Designing a minibinder against a DUF3108 domain-containing protein

The target is a DUF3108 domain-containing protein from a Planctomycetota bacterium.

Target sequence: MPEQQDEDLWYQVYLMQEGKHVHAGHFHVVRTRDADGHRVLDQQIIFHGPGVDHEARSRMVLERRGGRYMPISVRYTEPKLEARMSFEQGRIHATGAAESHDGSSVPDDAMPTYGIATLANTIYNQPEATLNFDAMVDSTGAMCGHDAKLVAKGMTRKTPFPTLDPLWEVLWLSNEGTRVQAFYFDDEGTLEQADWGGTAARLVQTEEDARPAKSKPAKA

Starting binder sequence: SKEKLKIAYEYVEKILRDAKKAIESGDKDEKDNASSAIRFYLALLQSSVRRYILSLPPDSPDVQEYKEKFDKVAKEAKELLKKLR

The predicted pose of the binder on its target:
């Protein structure tokens, strides 16, 4: 598996309301390496939907094993909630909001949902490539998608937002073959757009561009 | 809050109604969009219900009421997801 570069990326988050895209939040992804060479994903989503104020951060450590990323640990936070999990020998060790799943067995291919785009990145430019996985909720350790599949579909212009160049599409499919989410990558493997279902993200250049006008900080 | 939770439930019910329309139309794109939207917003509703319940005394009648209400909506959502295949 090629070494992914470190990144610090900002996304606008849009909600579909009344047939329109409403700029309702932002998504921030920081990808680094730790001292052991493991991949570190630090991701923050803030957005406001119908009846929902969603503010979450997920810090995940991944190791490369057999050409695939495997989770080592995740720390998930919301303003009044914290969950920590570590993955060891087919089990999770969990504290905080996930403590009810402490000691649970997990499939070898389990991936917390905040890591699924990183799995998609390993196959994006190989049309027809597939990758099986089991989806897990970052905040609880509960499984939420049994026998799911990522499928690389090739290049498309049928994306949530207009694009100058076609993007590489990867679909997350349920075990019944229905769409759960879609990820759209450029030729360098940067995630340009994501369709999360009624909510979508698109890459922008700066934090200022990502934040909705009401949430932008005042000048210091 | 209880008012935000009411709005969240109402929005999920709208998503389920849109899914029924997608099933009737048979359009693949509409069915795919409905499948994704149900999964995404049901998960958000579940989180909202959990946060509300955690804010209540353990013996509050609202604890059981909102758990049962969510289970009913989730059951309907799962049935619609089967039809969206």
């Amino acid at each position: 598996m090629p070494e992914q570069q470190d990144e610090d990326l900002w996304y606008q988050v849009y909600l579909m309301q009344e047939g329109k895209h409403v700029h309702a939040g932002h998504f921030h992804v920081v990808r680094t390496r730790d001292a052991d060479g493991h991949r570190v994903l630090d991701q923050q989503i803030i957005f406001h939907g119908p009846g929902v104020d969603h503010e979450a951060r997920s810090r995940m450590v991944l190791e490369r094993r057999g050409g695939r990323y495997m989770p080592i640990s995740v720390r998930y936070t919301e303003p009044k909630l914290e969950a920590r999990m570590s993955f060891e020998q087919g089990r999770i060790h969990a504290t905080g909001a996930a403590e009810s799943h402490d000691g649970s067995s997990v499939p070898d291919d389990a991936m917390p949902t905040y890591g699924i785009a990183t799995l998609a990145n390993t196959i994006y430019n190989q049309p027809e490539a597939t990758l099986n996985f089991d989806a897990m909720v970052d905040s609880t350790g509960a499984m939420c998608g049994h026998d799911a599949k990522l499928v690389a579909k090739g290049m498309t212009r049928k994306t949530p937002f207009p694009t100058l160049d076609p993007l590489w599409e990867v679909l997350w499919l349920s075990n019944e073959g229905t769409r759960v989410q879609a990820f759209y990558f450029d030729d360098e493997g940067t995630l340009e757009q994501a369709d999360w279902g009624g909510t979508a993200a698109r890459l922008v250049q700066t934090e200022e561009d990502a934040r909705p006008a009401k949430s932008k900080p005042a000048k210091a | 809050s209880k008012e935000k939770l009411k709005i969240a439930y109402e929005y999920v019910e709208k998503i389920l109604r849109d899914a029924k329309k997608a099933i009737e139309s048979g359009d693949k794109d509409e069915k795919d969009n409905a499948s994704s939207a149900i999964r995404f917003y049901l998960a958000l509703l579940q989180s909202s219900v959990r946060r509300y319940i955690l804010s209540l005394p353990p013996d509050s009648p609202d604890v059981q009421e909102y758990k049962e209400k969510f289970d009913k909506v989730a059951k309907e959502a799962k049935e619609l997801l089967k039809k969206l295949r």

Every structure and binding outcome here comes from prediction, and none has been measured.

What does S35A do to the starting design, our first reference? Binder Ser35, on helix 2, hydrogen-bonds to target Thr178 and the backbone of target Arg179. The variant is predicted to bind far more weakly, and no reliable bound structure emerges. Alanine lacks the hydroxyl, which suggests that, with these neighbours, the serine helps anchor the helix to that target loop.

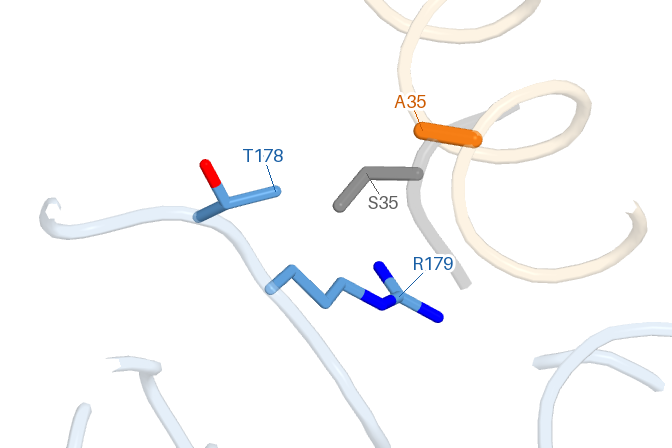
S35A beside target Thr178 and Arg179, with the old side chain gray, the new one orange and target residues blue. The close-ups each come from a single predicted structure, whose polar contacts are dashed; only those that persist from model to model count as bonds in the text.

What about R39Q, one turn along? Binder Arg39 hydrogen-bonds to target Thr178 and rests against target Val180. This variant is predicted to bind more tightly and becomes the reference. Gln39 keeps both contacts and adds a hydrogen bond to the target's Arg179 backbone. A neutral side chain may also sit more comfortably near that positively charged residue.

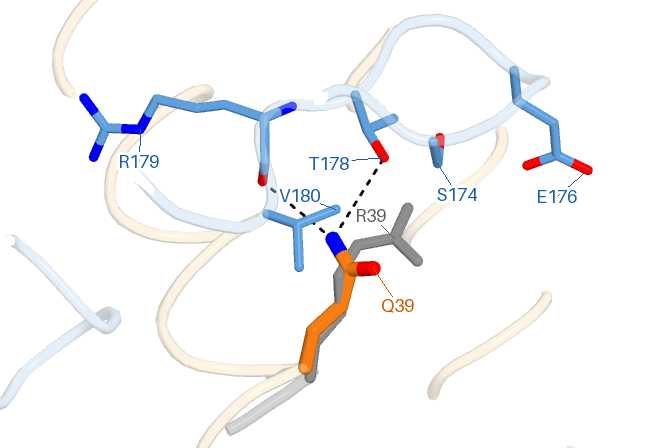
R39Q with target Ser174, Glu176, Thr178, Arg179 and Val180.

How does F40V+R50I+R51Y fare? Binder Phe40 lies against target Trp196, Gly197 and Thr199, while binder Arg50 touches target Thr140 and binder Arg51 forms a salt bridge with target Glu78. Predicted binding is far worse. Val40 reaches only Gly197, Ile50 loses touch with the target, and Tyr51 hydrogen-bonds to Glu78 and meets target Lys80. Two hydrogen bonds to the target's Arg179 backbone also disappear. Valine is probably too small to replace the ring, though any of the substitutions could contribute.

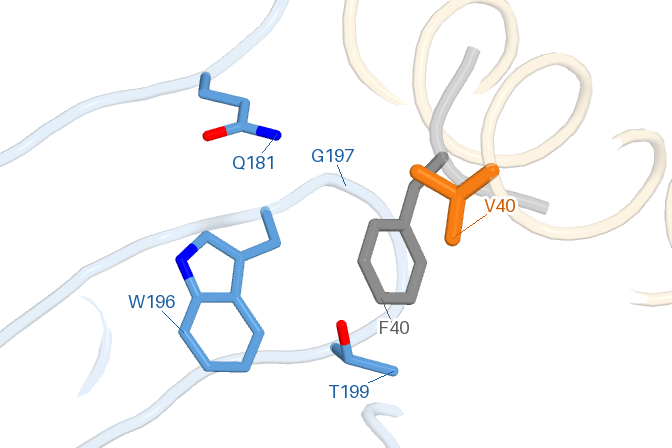
F40V with target Gln181, Trp196, Gly197 and Thr199.

What would you expect of D29R+D32S+A37Q? Binder Asp29 pairs with target Lys158, Asp32 leans on target Arg179, and Ala37 grazes target Gly197 and Gly198. The variant is predicted to bind much worse, with no trustworthy placement on the target. Removing two acids and adding an arginine plausibly suits this positive patch poorly, and glutamine may crowd the glycines.

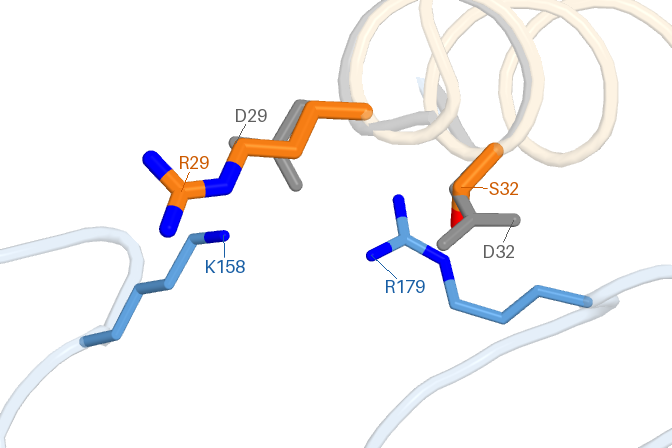
D29R and D32S, laid onto the reference's pose, with target Lys158 and Arg179.

Where does I7L+F40L+L81A take us? Binder Ile7, on helix 1, contacts target Pro50 and Gly51, Phe40 covers the target's Trp196 patch, and Leu81, on helix 3, brushes target Thr178. Binding is predicted to be far weaker. Leu7 only skims Gly51, Leu40 keeps just Trp196, and Ala81 makes no lasting contact. Thinner packing at several places is a likely cause, with no single substitution isolated.

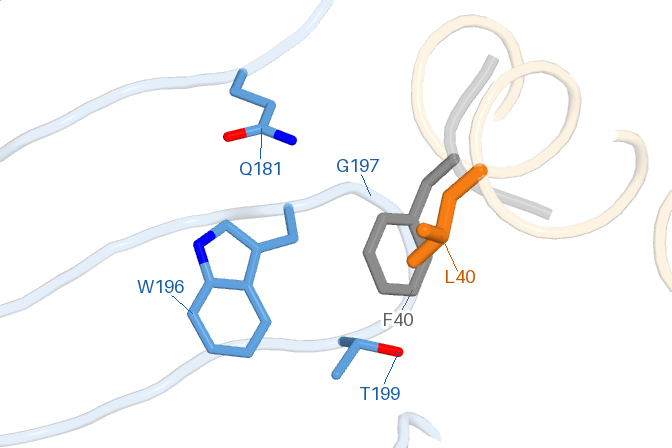
F40L with target Gln181, Trp196, Gly197 and Thr199.

What happens with L44I alone? Binder Leu44, on helix 2, nestles against target Phe47 and His54. The variant is predicted to bind far more weakly. Ile44 meets target Val52 instead, while binder Ile7, Ala8 and Phe40 lose contacts with target Pro50, Gly51 and Gly197, respectively. Isoleucine is leucine's size but branches nearer the backbone, so shape appears to matter here as well as hydrophobicity.

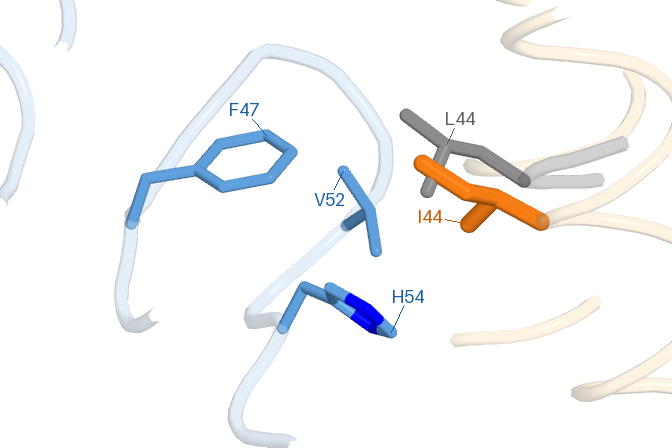
L44I with target Phe47, Val52 and His54.

And N33W+Q39W+K82N? Binder Asn33 hydrogen-bonds to target Arg179, Gln39 engages target Thr178, Arg179 and Val180, and Lys82 lightly touches target Glu176. Predicted binding is about the same, so the reference stays. Trp33 meets target Met16, Trp39 lies against target Ser174 and Val180 and bonds to Thr178, and Asn82 still skims Glu176. New packing may offset the hydrogen bonds lost at Arg179, and position 39 seems to have room for a ring.

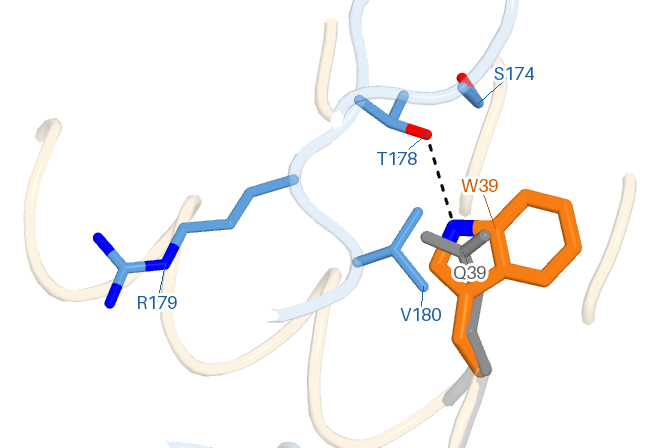
Q39W with target Ser174, Thr178, Arg179 and Val180.

What follows from K4Q+Y11R+L84M? Binder Lys4 forms a salt bridge with target Asp53, Tyr11 rests on target Pro50, and Leu84 grazes target Thr178. This variant is predicted to bind worse. Gln4 and Arg11 hydrogen-bond to the target backbone at Gly51 and Pro50, respectively, and Met84 remains marginal. Those bonds may be poor compensation for a charge pair and an aromatic ring against proline.

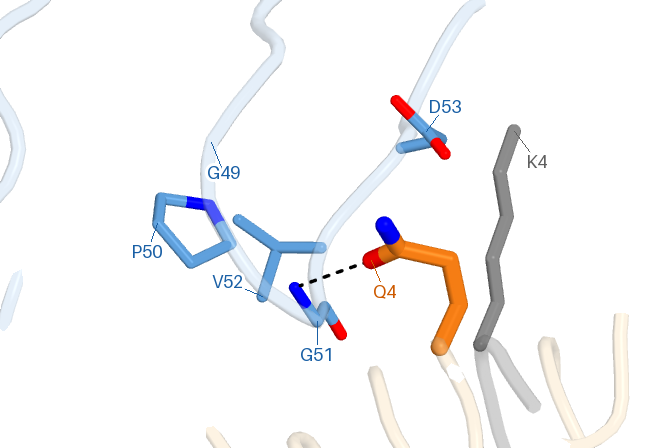
K4Q with target Gly49, Pro50, Gly51, Val52 and Asp53.

How will Y11Q+D32E+S36Q turn out? Binder Tyr11 and Asp32 contact target Pro50 and Arg179, respectively, while binder Ser36 hydrogen-bonds to Arg179 and to the target backbone there and at Val180. The prediction is for far weaker binding, without a dependable bound structure. Serine sits so close to the target backbone that glutamine may not fit, although the other substitutions could share the responsibility.

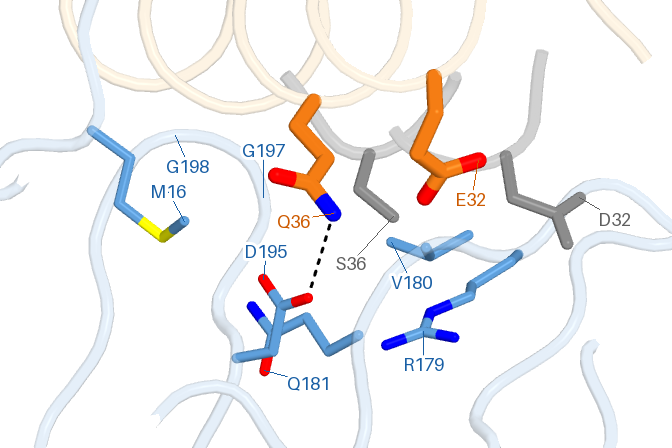
S36Q and D32E with target Met16, Arg179, Val180, Gln181, Asp195, Gly197 and Gly198.

What of D32E+F40M+R51E? Binder Asp32 adjoins target Arg179, Phe40 covers the target's Trp196 patch, and Arg51 pairs with target Glu78. The variant is predicted to bind far worse, and its position on the target is unresolved. Glu51 would face a like charge and Met40 lacks a broad ring, so either might be the cause, as might the longer acid at 32.

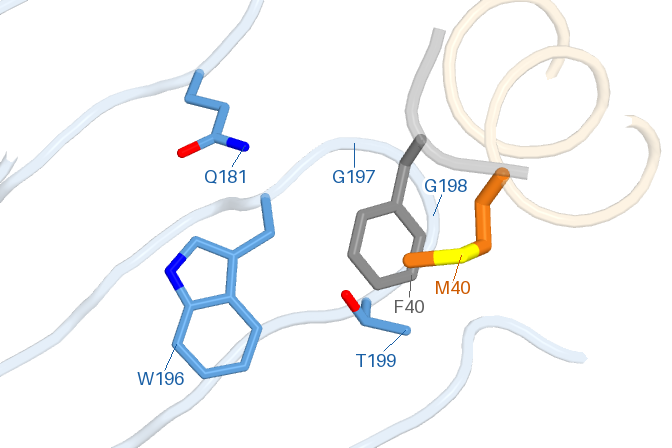
F40M with target Gln181, Trp196, Gly197, Gly198 and Thr199.

What does K6E+S35A+Q39Y bring? Binder Lys6 has no regular target partner, Ser35 bonds to the target's Arg179 backbone, and Gln39 does likewise while also engaging target Thr178 and Val180. This combination is predicted to bind better and becomes the reference. Glu6 stays clear of the target, Ala35 brushes Thr178 and Arg179, and Tyr39 lies against Val180. The contacts do not explain the gain. Since S35A alone was so damaging in the starting design, its cost evidently depends on context, and tyrosine packing may make the serine dispensable.

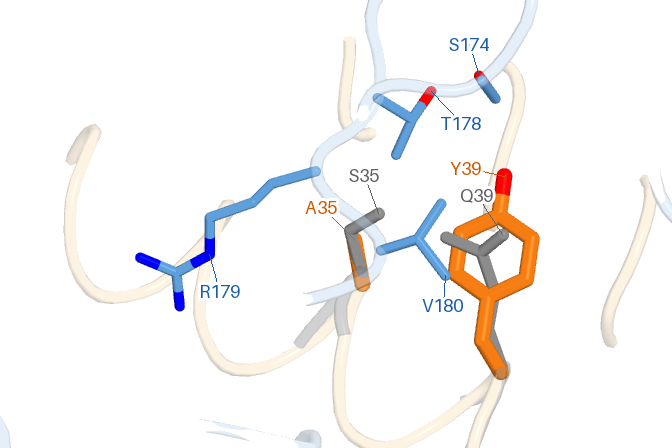
Q39Y and S35A with target Ser174, Thr178, Arg179 and Val180.

How about Y11I+N33E+A35Y? Binder Tyr11 rests on target Pro50, Asn33 bonds to target Arg179, and Ala35 just reaches target Thr178 and Arg179. Predicted binding is much weaker, and no convincing complex forms. Tyrosine may be too bulky at 35, or the ring at 11 may be missed, but the effects cannot be separated.

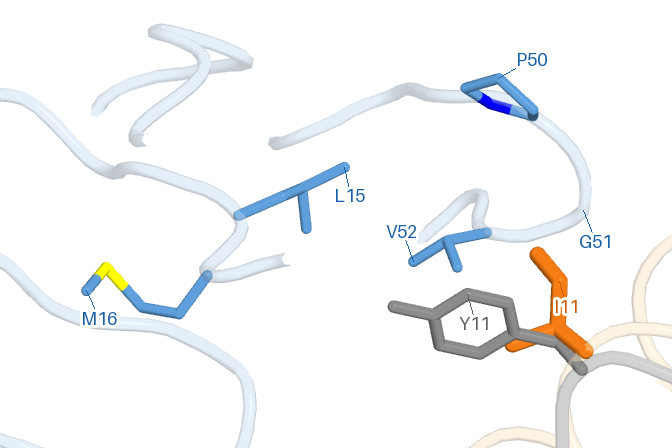
Y11I with target Leu15, Met16, Pro50, Gly51 and Val52.

Where does N33K+R51K+Y66F land? Binder Asn33 bonds to target Arg179, Arg51 pairs with target Glu78, and Tyr66, on helix 3, has no consistent target contact. The variant is predicted to bind more tightly and takes over as the reference. Lys51 preserves the salt bridge, neither Lys33 nor Phe66 holds on to the target, and binder Tyr39 gains contact with Arg179. That added packing may help, but no one substitution can be credited.

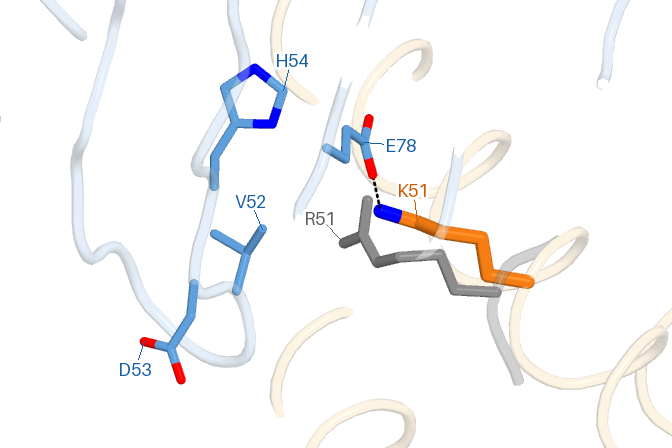
R51K with target Val52, Asp53, His54 and Glu78.

What does L81A do by itself? Binder Leu81 only grazes target Thr178. The variant is predicted to bind more weakly. Ala81 makes a backbone hydrogen bond with Thr178 and binder Tyr11 gains target Gln17, but binder Ile7 and Ala8 leave target Gly51, and Tyr39 leaves target Arg179. Such scattered changes suggest that the leucine helps hold the binder's helices in place.

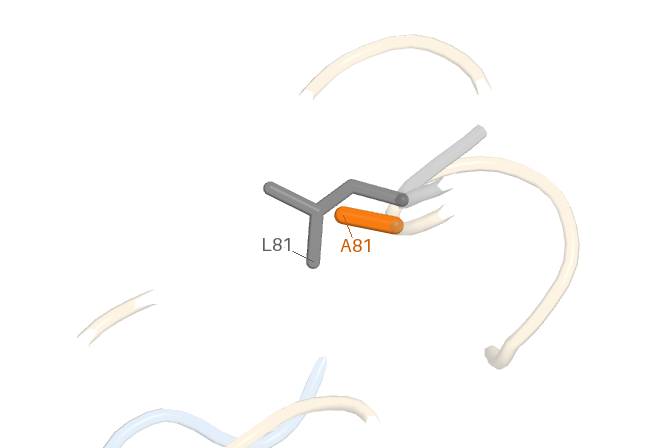
L81A, with no target residue near enough to be drawn.

And Y39M+F40M+L81R? Binder Tyr39 bonds to target Thr178 and lies against target Arg179 and Val180, Phe40 spans target Phe47, Trp196, Gly197 and Thr199, and Leu81 skims Thr178. Binding is predicted to be far worse. Met39 keeps only Val180, Met40 only Trp196, and Arg81 has no stable partner. Binder Ser36, Tyr41 and Arg50 lose hydrogen bonds too. Flexible chains probably cover less of this surface than the rings did, though Arg81 may also contribute.

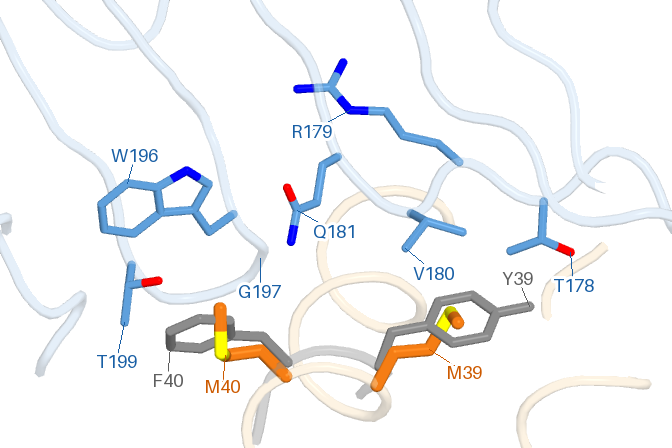
F40M and Y39M with target Thr178, Arg179, Val180, Gln181, Trp196, Gly197 and Thr199.

The best design overall carries K6E+N33K+S35A+R39Y+R51K+Y66F relative to the start. It is predicted to bind far more tightly than the starting design, with a confidently modelled interface.

Final binder sequence: SKEKLEIAYEYVEKILRDAKKAIESGDKDEKDKAASAIYFYLALLQSSVRKYILSLPPDSPDVQEFKEKFDKVAKEAKELLKKLR

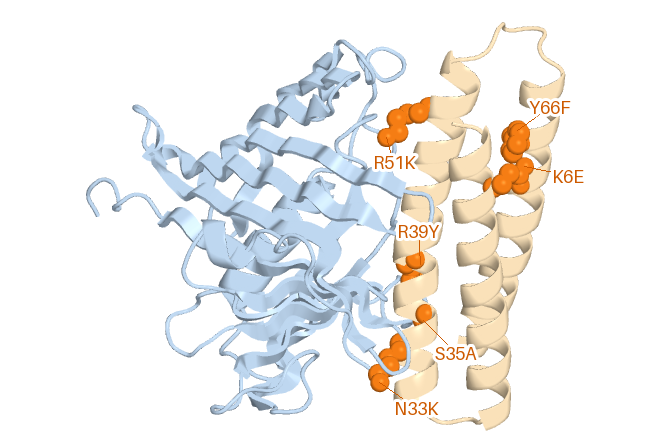
The whole final complex, with the target pale blue, the binder pale orange and side chains that differ from the start as orange spheres.

So what does this target want? The predictions favor an interface centred on binder helix 2. Leucine at 44 suits target Phe47 and His54, and phenylalanine at 40 spans the patch around target Trp196, with binder Tyr41 bonding to target Thr199. Against the target's Thr178 to Val180 stretch, they favor serine at 36, a small residue at 35 and tyrosine at 39, with alanine at 35 succeeding only alongside that tyrosine and Glu6. On helix 1, binder Ile7, Ala8 and Tyr11 cover target Pro50 and Gly51.

Around this core, the predictions favor complementary charges: binder Lys4 opposite target Asp53, binder Asp29 and Asp32 near target Lys158 and Arg179, and a positive residue at 51 facing target Glu78. They disfavor isoleucine at 44 and alanine at 81, each tested alone. They also argue against losing the rings at 11 and 40, adding bulk at 35 or 36, and reversing the charge at 29 or 51, though these warnings rest on variants with several substitutions at once.